The target is a DUF1330 domain-containing protein from Pseudomonadota.

Target sequence (residues cited without a prefix): MSVYLIARVRIHDKDTYSKYTAISARLVAEYGGEFVARGGPSFCMEGAGFDGRLVIVRFPSAEQARAWYESPEYTAARAIRQPVSEAEFMVVEGVA

Starting antibody Fv (H: heavy, L: light, each numbered sequentially): VH: EVQLVESGGGLVQPGGSLRLSCAASGFTLSISLMHWVRQAPGKGLEWVASIIPEVDLISYADSVKGRFTISADTSKNTAYLQMNSLRAEDTAVYYCARLQSRGRDYWGQGTLVTVSS VL: DIQMTQSPSSLSASVGDRVTITCRASQSISNDLAWYQQKPGKAPKLLIYSASTLQSGVPSRFSGSRSGTDFTLTISSLQPEDFATYYCQQFYTVSVTFGQGTKVEIK

Modelled complex:
Amino acid sequence: MSVYLIARVRIHDKDTYSKYTAISARLVAEYGGEFVARGGPSFCMEGAGFDGRLVIVRFPSAEQARAWYESPEYTAARAIRQPVSEAEFMVVEGVA
Amino acid sequence: EVQLVESGGGLVQPGGSLRLSCAASGFTLSISLMHWVRQAPGKGLEWVASIIPEVDLISYADSVKGRFTISADTSKNTAYLQMNSLRAEDTAVYYCARLQSRGRDYWGQGTLVTVSS
Amino acid sequence: DIQMTQSPSSLSASVGDRVTITCRASQSISNDLAWYQQKPGKAPKLLIYSASTLQSGVPSRFSGSRSGTDFTLTISSLQPEDFATYYCQQFYTVSVTFGQGTKVEIK
């Protein structure tokens, strides 16, 4: 069952954050992930909305998503972005 | 199997220099967050420096900034710590480590640096 | 840098005692805290990661917990082999700082 990682990120230091984005695509791909959306323009259809960076990644399974998030390599990447951003990562099961 | 092997420690006079090496095997160093951590005799663990070679991310503890340089040679899968202007308070066992604790932390055996007249 | 304030600096306890060691972070670090055990002449050994997850092969008498920026290592029933120095360490940032350590002595 595919799962979708949804990330909502407010970035305070773009230069430091860019070191994280320089490697994040490779790390996602190594665990079978595919970006569905990666910080593209967005707009609010209803409600207060979110004006920060939005990312959606499809993983083949919750196990793969967890293996990616908990990997030593991603733990190092996350440590780059944490002091310069505020992030919420959630995983939702896909219909297929 | 993951291994980290430090070398290059020894006795040096104040103001002198040493270069420590950390040979890594069992993983790719260029994409890893690597650390040097030191421990003075009878004292606690002190983080010294970090590197992620792929993105040229480098960070230093305040106590060593301007005197120490961390680097890596990705073709040899080896990290280095160049220590200049050494002081007595730099006397310690120096560990290299891959510390991003998800059950996959690895430490070397440590190499002793003694700074003494 | 994130400062990790660890207490106590040392303690003495008897076999069978419950031992509690605390560590406070100078800012929020989420659950990005590890506990290490170090015996004389050895490299540190990971006990607990992500604040409360027990490392494989570590006895279940060890546990960790978090309340905000306060973290606790508990040894539920101290054993003779638990004589060691214990360190907390944050990995929330690449500048991975340690607490100053707690020496546990067995009476």

Nothing here was tested at the bench; all structures and effects on binding are model predictions.

The first mutant is H:Q100V/L:T93Y. In the starting design, H:Gln100 in CDR-H3 rests against Thr75, and L:Thr93 in CDR-L3 against Pro83. The pair is predicted to be very unfavorable for binding. The mutant has no reliable placement on the target, so neither change can be singled out. The starting design remains the parent sequence.

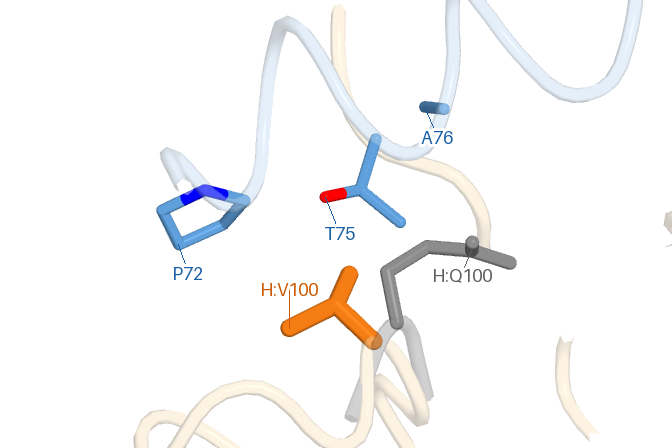
H:Q100V near Pro72, Thr75 and Ala76, with the old side chain in gray, the new one in orange and target residues in blue. Each close-up shows one of several predicted models, with close polar atoms joined by dashes; only those that persist from model to model count as bonds in the text.

L:S30I changes a CDR-L1 serine that has no lasting contact with the target. Against the parent sequence, the advantage in predicted binding goes to the mutant. L:Ile30 brushes Arg78 and Gln82, while H:Arg102 loses a hydrogen bond to Thr75 but also its closeness to the like-charged Arg78. A little extra nonpolar contact and less repulsion may account for the gain. L:S30I is carried forward.

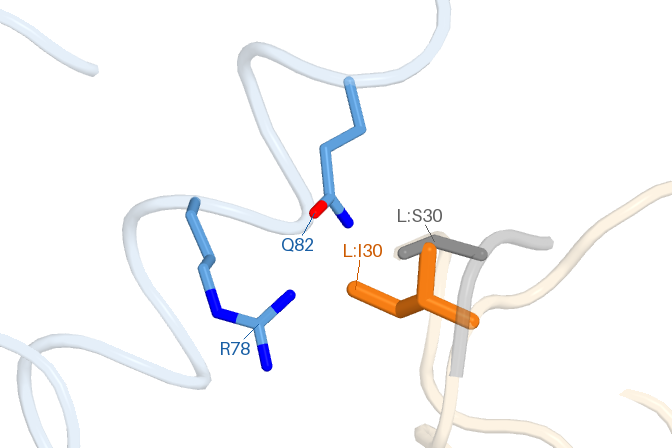
L:S30I beside Arg78 and Gln82.

L:Y92H/L:V94A alters CDR-L3, where L:Tyr92 lies against Gln82 and hydrogen-bonds to it through its own backbone, and L:Val94 sits on Ala79. Following these mutations, the modelled complex is much less stable. L:His92 keeps the packing without the hydrogen bond, L:Ala94 only grazes Ala79, and L:Phe91 leaves Thr75. Shrinking both side chains probably loosens the loop's fit.

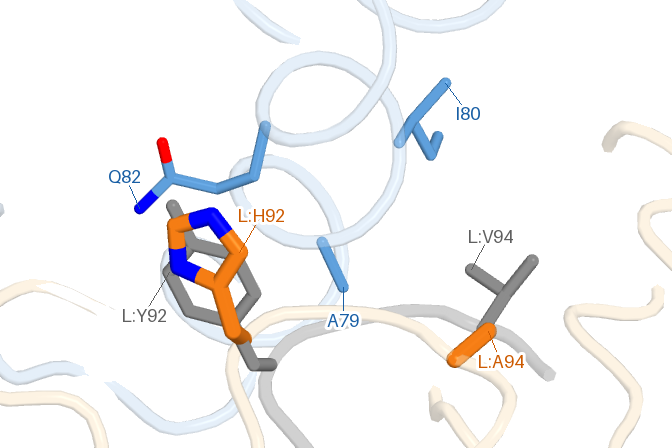
L:Y92H/L:V94A with Ala79, Ile80 and Gln82.

In H:D56G/H:S101R/L:Y92K, the residues replaced are H:Asp56, whose backbone hydrogen-bonds to Lys19, H:Ser101, which skims Pro72, and L:Tyr92, the partner of Gln82. These changes are expected to make the binder far less sticky toward the target. No dependable complex emerges. All three make the binder more positive, which may suit a surface bearing Lys19 and Arg78 poorly, but the cause is unresolved.

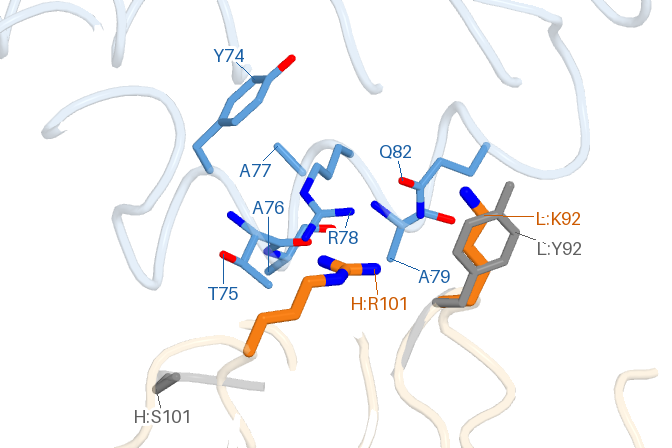
H:S101R and L:Y92K laid onto the parent sequence's pose, near Tyr74 through Ala79 and Gln82.

H:I31D/H:E54W involves two neighbors of Arg26: H:Ile31 in CDR-H1 touches it lightly, and H:Glu54 in CDR-H2 forms a salt bridge with it. This binder is predicted to engage the target much less tightly than the parent sequence does. H:Trp54 lies against Ile23 and Arg26, and H:Asp31 finds no steady partner. The new acid does not take over the salt bridge, and the indole's packing apparently cannot make up for it.

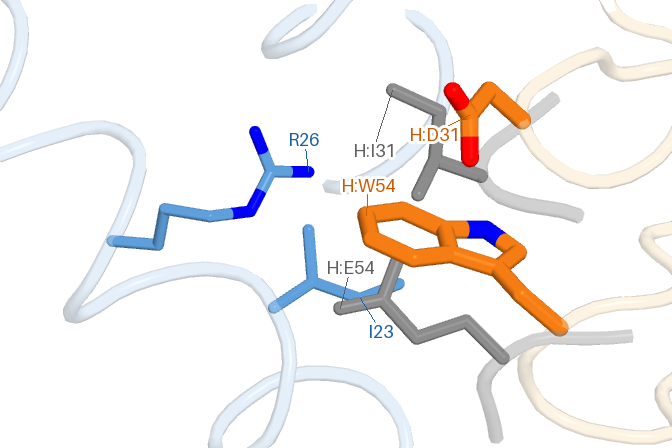
H:I31D/H:E54W with Ile23 and Arg26.

L:D32Y/L:Y92R/L:V94L replaces L:Asp32, the CDR-L1 residue salt-bridged to Arg78, along with the residues on Gln82 and Ala79. With these mutations, the binder is computed to grip the target far worse. The pose shifts: L:Tyr32 meets Gln82, L:Arg92 adds hydrogen bonds to the backbone of Gln82 and Ser85, and L:Leu94 hardly reaches Ala79. The salt bridge is gone, as are the contacts of H:Val55 and H:Asp56 with Lys19, and these losses seem to outweigh the new bonds.

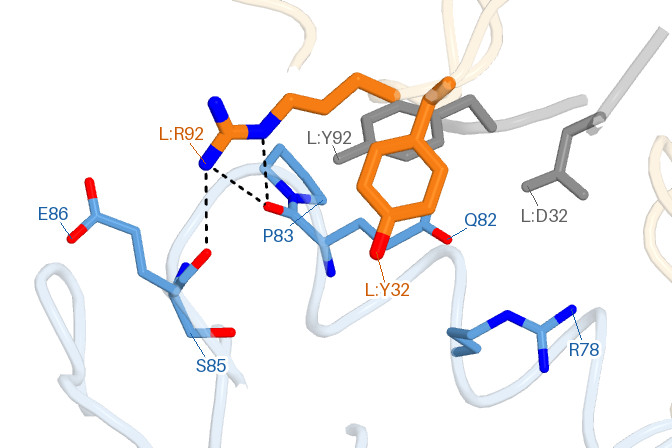
L:D32Y and L:Y92R with Arg78, Gln82, Pro83, Ser85 and Glu86.

Next is H:L57F/H:R104S/L:V94T. H:Leu57 in CDR-H2 rests on Lys19 and Ile80, H:Arg104 in CDR-H3 makes no regular contact, and L:Val94 covers Ala79. The combination is predicted to be favorable for binding. H:Phe57 keeps the leucine's partners and also reaches Thr16, L:Thr94 stays on Ala79, and H:Ser104 remains out of contact. The backbone hydrogen bond to Lys19 passes from H:Asp56 to H:Val55. The ring's broader coverage is a plausible contributor, though no mutation is isolated. All three enter the parent sequence.

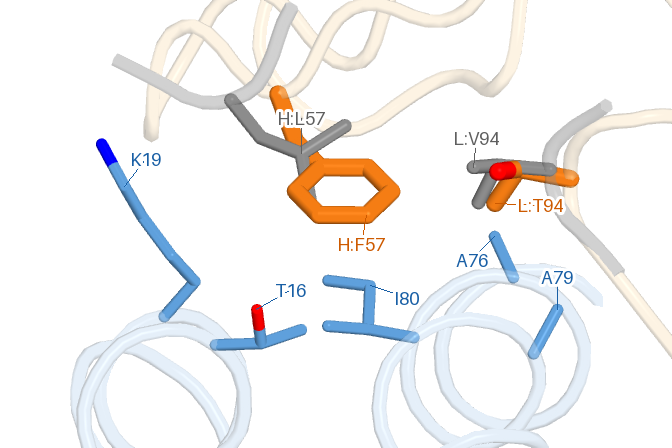
H:L57F and L:V94T with Thr16, Lys19, Ala76, Ala79 and Ile80.

H:F57Y/L:T94M adds a hydroxyl to the ring on Thr16, Lys19 and Ile80, and lengthens the side chain on Ala79. Compared with the parent sequence, the mutant is at a large disadvantage in predicted binding. H:Tyr57 keeps the same partners, but L:Met94 has no steady contact, L:Phe91 leaves Thr75, and L:Tyr92 loses its hydrogen bond. The losses cluster in CDR-L3, which points toward the methionine without clearing the tyrosine.

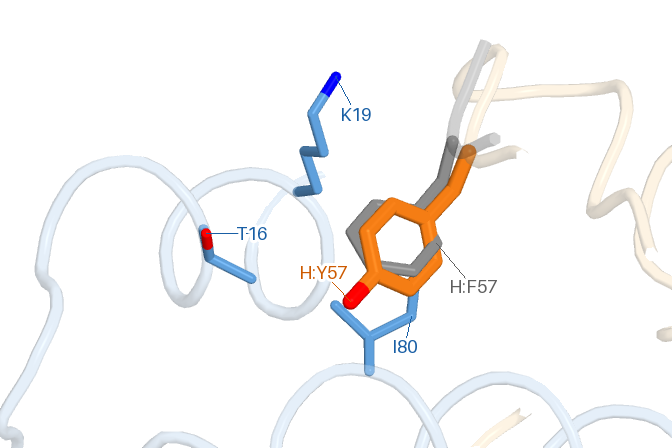
H:F57Y against Thr16, Lys19 and Ile80.

L:D32Y/L:F91W puts large aromatics in place of the aspartate paired with Arg78 and the phenylalanine on Thr75. After this change, the computed complex is far less stable. The binder shifts, bringing L:Tyr32 onto Glu70 and L:Trp91 onto Pro72, with a hydrogen bond from the tryptophan to the Glu70 backbone. H:Ile52 loses Ile80 and H:Phe57 loses Thr16. Both the missing salt bridge and the added bulk could drive the displacement.

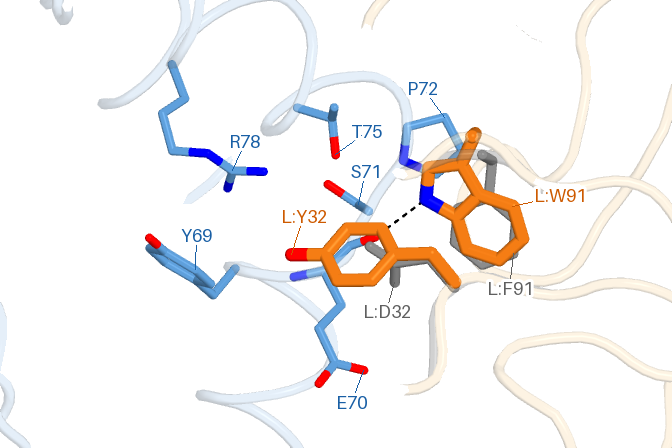
L:D32Y/L:F91W with Tyr69 through Pro72, Thr75 and Arg78, the parent sequence laid onto the mutant's pose.

L:D32Y alone changes only the salt-bridge partner of Arg78. In the model, it leaves the binder much less sticky toward the target. No trustworthy pose is found. Tyrosine is neutral and much larger than aspartate, so the charge pair, or the fit of a short side chain, appears to anchor the light chain. This mutation could by itself explain the two earlier mutants that contain it.

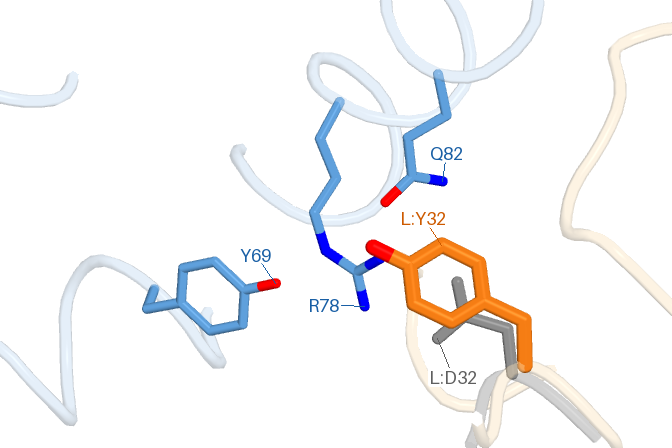
L:D32Y laid onto the parent sequence's pose, near Tyr69, Arg78 and Gln82.

L:T94L swaps the threonine on Ala79 for a longer, wholly nonpolar residue. The resulting binder is expected to engage the target far less tightly than the parent sequence. L:Leu94 makes only glancing contact with Ala76 and Ala79. Valine and threonine branch right next to the backbone, and that compact shape probably fits against the helix in a way that leucine cannot.

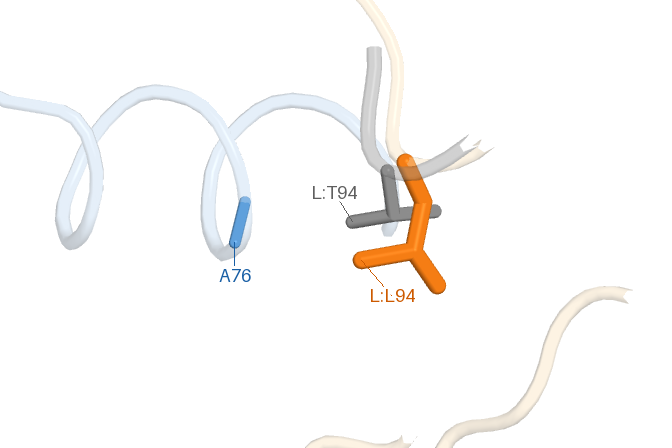
L:T94L near Ala76, with the parent sequence laid onto the mutant's pose.

H:V55Q changes the CDR-H2 valine that leans on Lys19 and hydrogen-bonds to it through the backbone. With glutamine here, the binder's predicted grip on the target is much worse. Its position on the target becomes uncertain, so there are no new contacts to interpret. A longer, polar side chain may be a poor match for the aliphatic stem of the lysine.

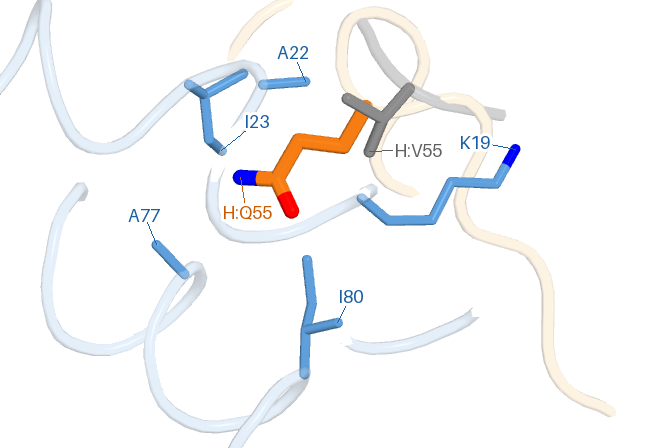
H:V55Q laid onto the parent sequence's pose, near Lys19, Ala22, Ile23, Ala77 and Ile80.

H:F57L/H:S104T/L:T94V restores the starting residues at the sites facing Thr16, Lys19 and Ile80 and facing Ala79, and enlarges the noncontacting H:Ser104. The set is computed to be strongly unfavorable for binding. H:Leu57 keeps Lys19 and Ile80 but falls short of Thr16, L:Val94 still covers Ala79, and H:Thr104 stays clear of the target. This supports a role for H:Phe57, L:Thr94 or both, although the small contact change does not explain so large a drop.

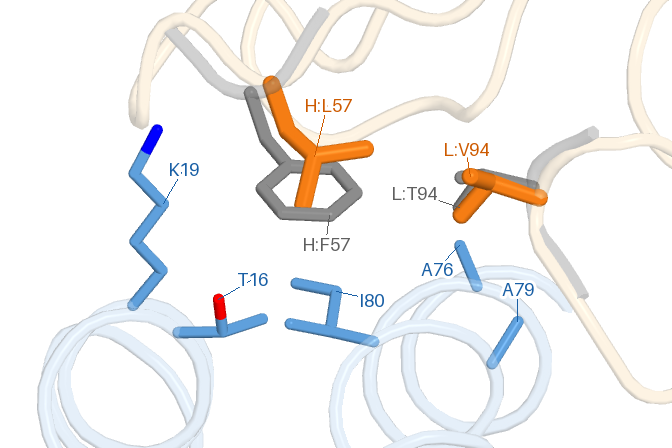
H:F57L and L:T94V with Thr16, Lys19, Ala76, Ala79 and Ile80.

H:R102K/L:Y92L replaces the CDR-H3 arginine that lies against Glu70, here again close to Arg78, and the tyrosine on Gln82. In predicted binding, the parent sequence has the advantage by a wide margin. H:Lys102 moves to Pro72 and Thr75. L:Leu92 still touches Gln82 but lacks the backbone hydrogen bond, and L:Thr93 comes off Pro83. The tyrosine ring may help position CDR-L3, though leaving Glu70 could also be costly.

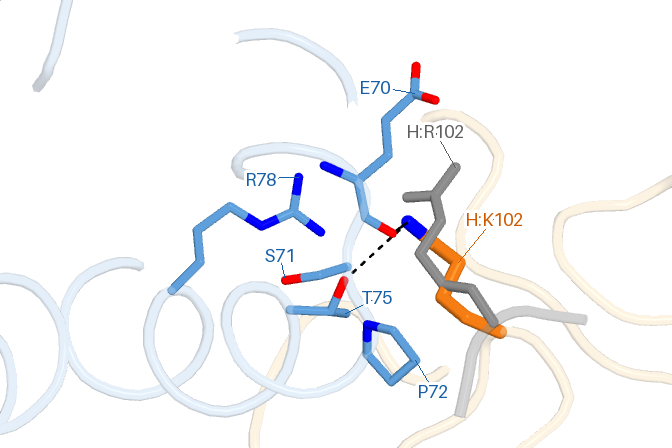
H:R102K with Glu70, Ser71, Pro72, Thr75 and Arg78.

H:I58T/L:F91Y changes a CDR-H2 isoleucine with no steady target contact and the phenylalanine resting on Thr75. Following these mutations, the complex is predicted to be more stable. L:Tyr91 stays on Thr75, and H:Thr58 is likewise out of contact. Both add a hydroxyl, but neither makes a new bond to the target, so the contacts leave the gain unexplained. Both are carried forward.

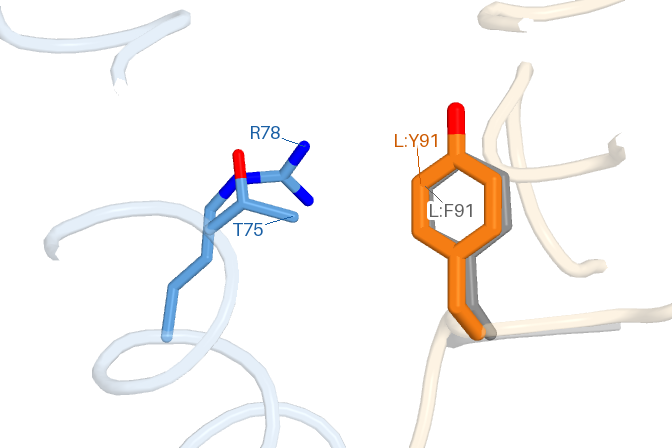
L:F91Y beside Thr75 and Arg78.

L:Y91K exchanges the ring on Thr75 for a flexible, positively charged chain. It is modelled to make the binder far less sticky toward the target. The mutant has no well-defined pose. Lysine gives up the flat packing surface shared by phenylalanine and tyrosine, and may also be repelled by nearby Arg78.

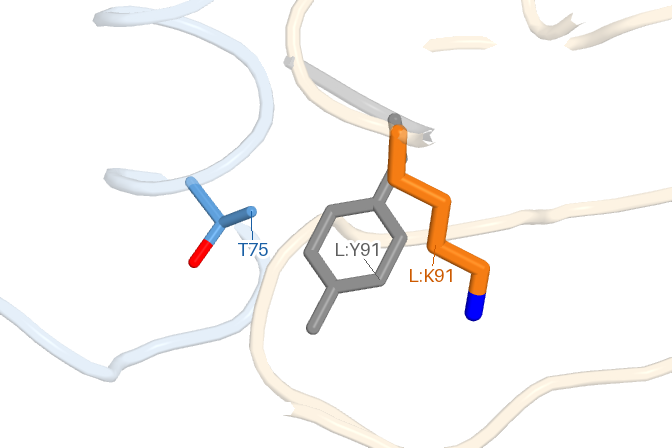
L:Y91K laid onto the parent sequence's pose, next to Thr75.

The best design overall carries H:L57F/H:I58T/H:R104S/L:S30I/L:F91Y/L:V94T. It has a confidently modelled interface and is predicted to bind far better than the starting design.

Final sequence: VH: EVQLVESGGGLVQPGGSLRLSCAASGFTLSISLMHWVRQAPGKGLEWVASIIPEVDFTSYADSVKGRFTISADTSKNTAYLQMNSLRAEDTAVYYCARLQSRGSDYWGQGTLVTVSS VL: DIQMTQSPSSLSASVGDRVTITCRASQSIINDLAWYQQKPGKAPKLLIYSASTLQSGVPSRFSGSRSGTDFTLTISSLQPEDFATYYCQQYYTTSVTFGQGTKVEIK

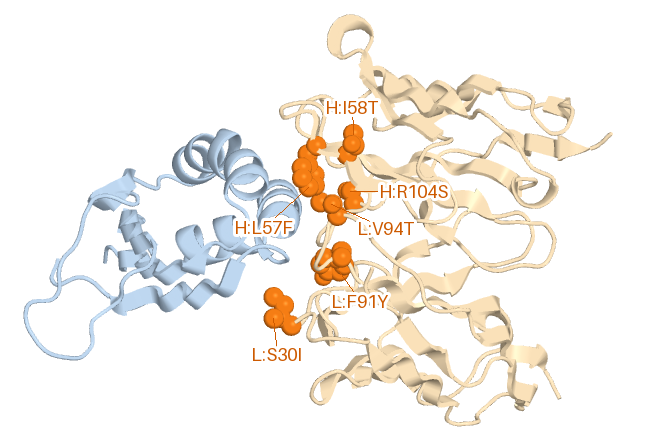
The whole final complex, with the target in pale blue, the binder in pale orange and side chains that differ from the start as orange spheres.

On this mostly helical site, the predictions favor close packing combined with acids facing the target's arginines: L:Asp32 at Arg78 and, on less direct evidence, H:Glu54 at Arg26. In the heavy chain, they favor a compact nonpolar H:Val55 on Lys19 and an aromatic H:Phe57 spanning Thr16, Lys19 and Ile80. H:Leu33 on Ala76, H:Ile52 on Ile80, H:Gln100 on Pro72 and H:Arg102 on Glu70 complete that side.

In the light chain, they favor isoleucine over serine at position 30, a six-membered ring at 91 on Thr75, tyrosine at 92 on Gln82 and a small beta-branched residue at 94 on Ala79, with L:Thr93 resting on Pro83. The single mutants argue against tyrosine at L:32, lysine at L:91, leucine at L:94 and glutamine at H:55. Every mutant that replaces L:Tyr92 is also predicted to bind much worse, though always alongside other mutations. The changes to avoid are chiefly those that trade a salt bridge for bulk or put long side chains where compact ones already fit.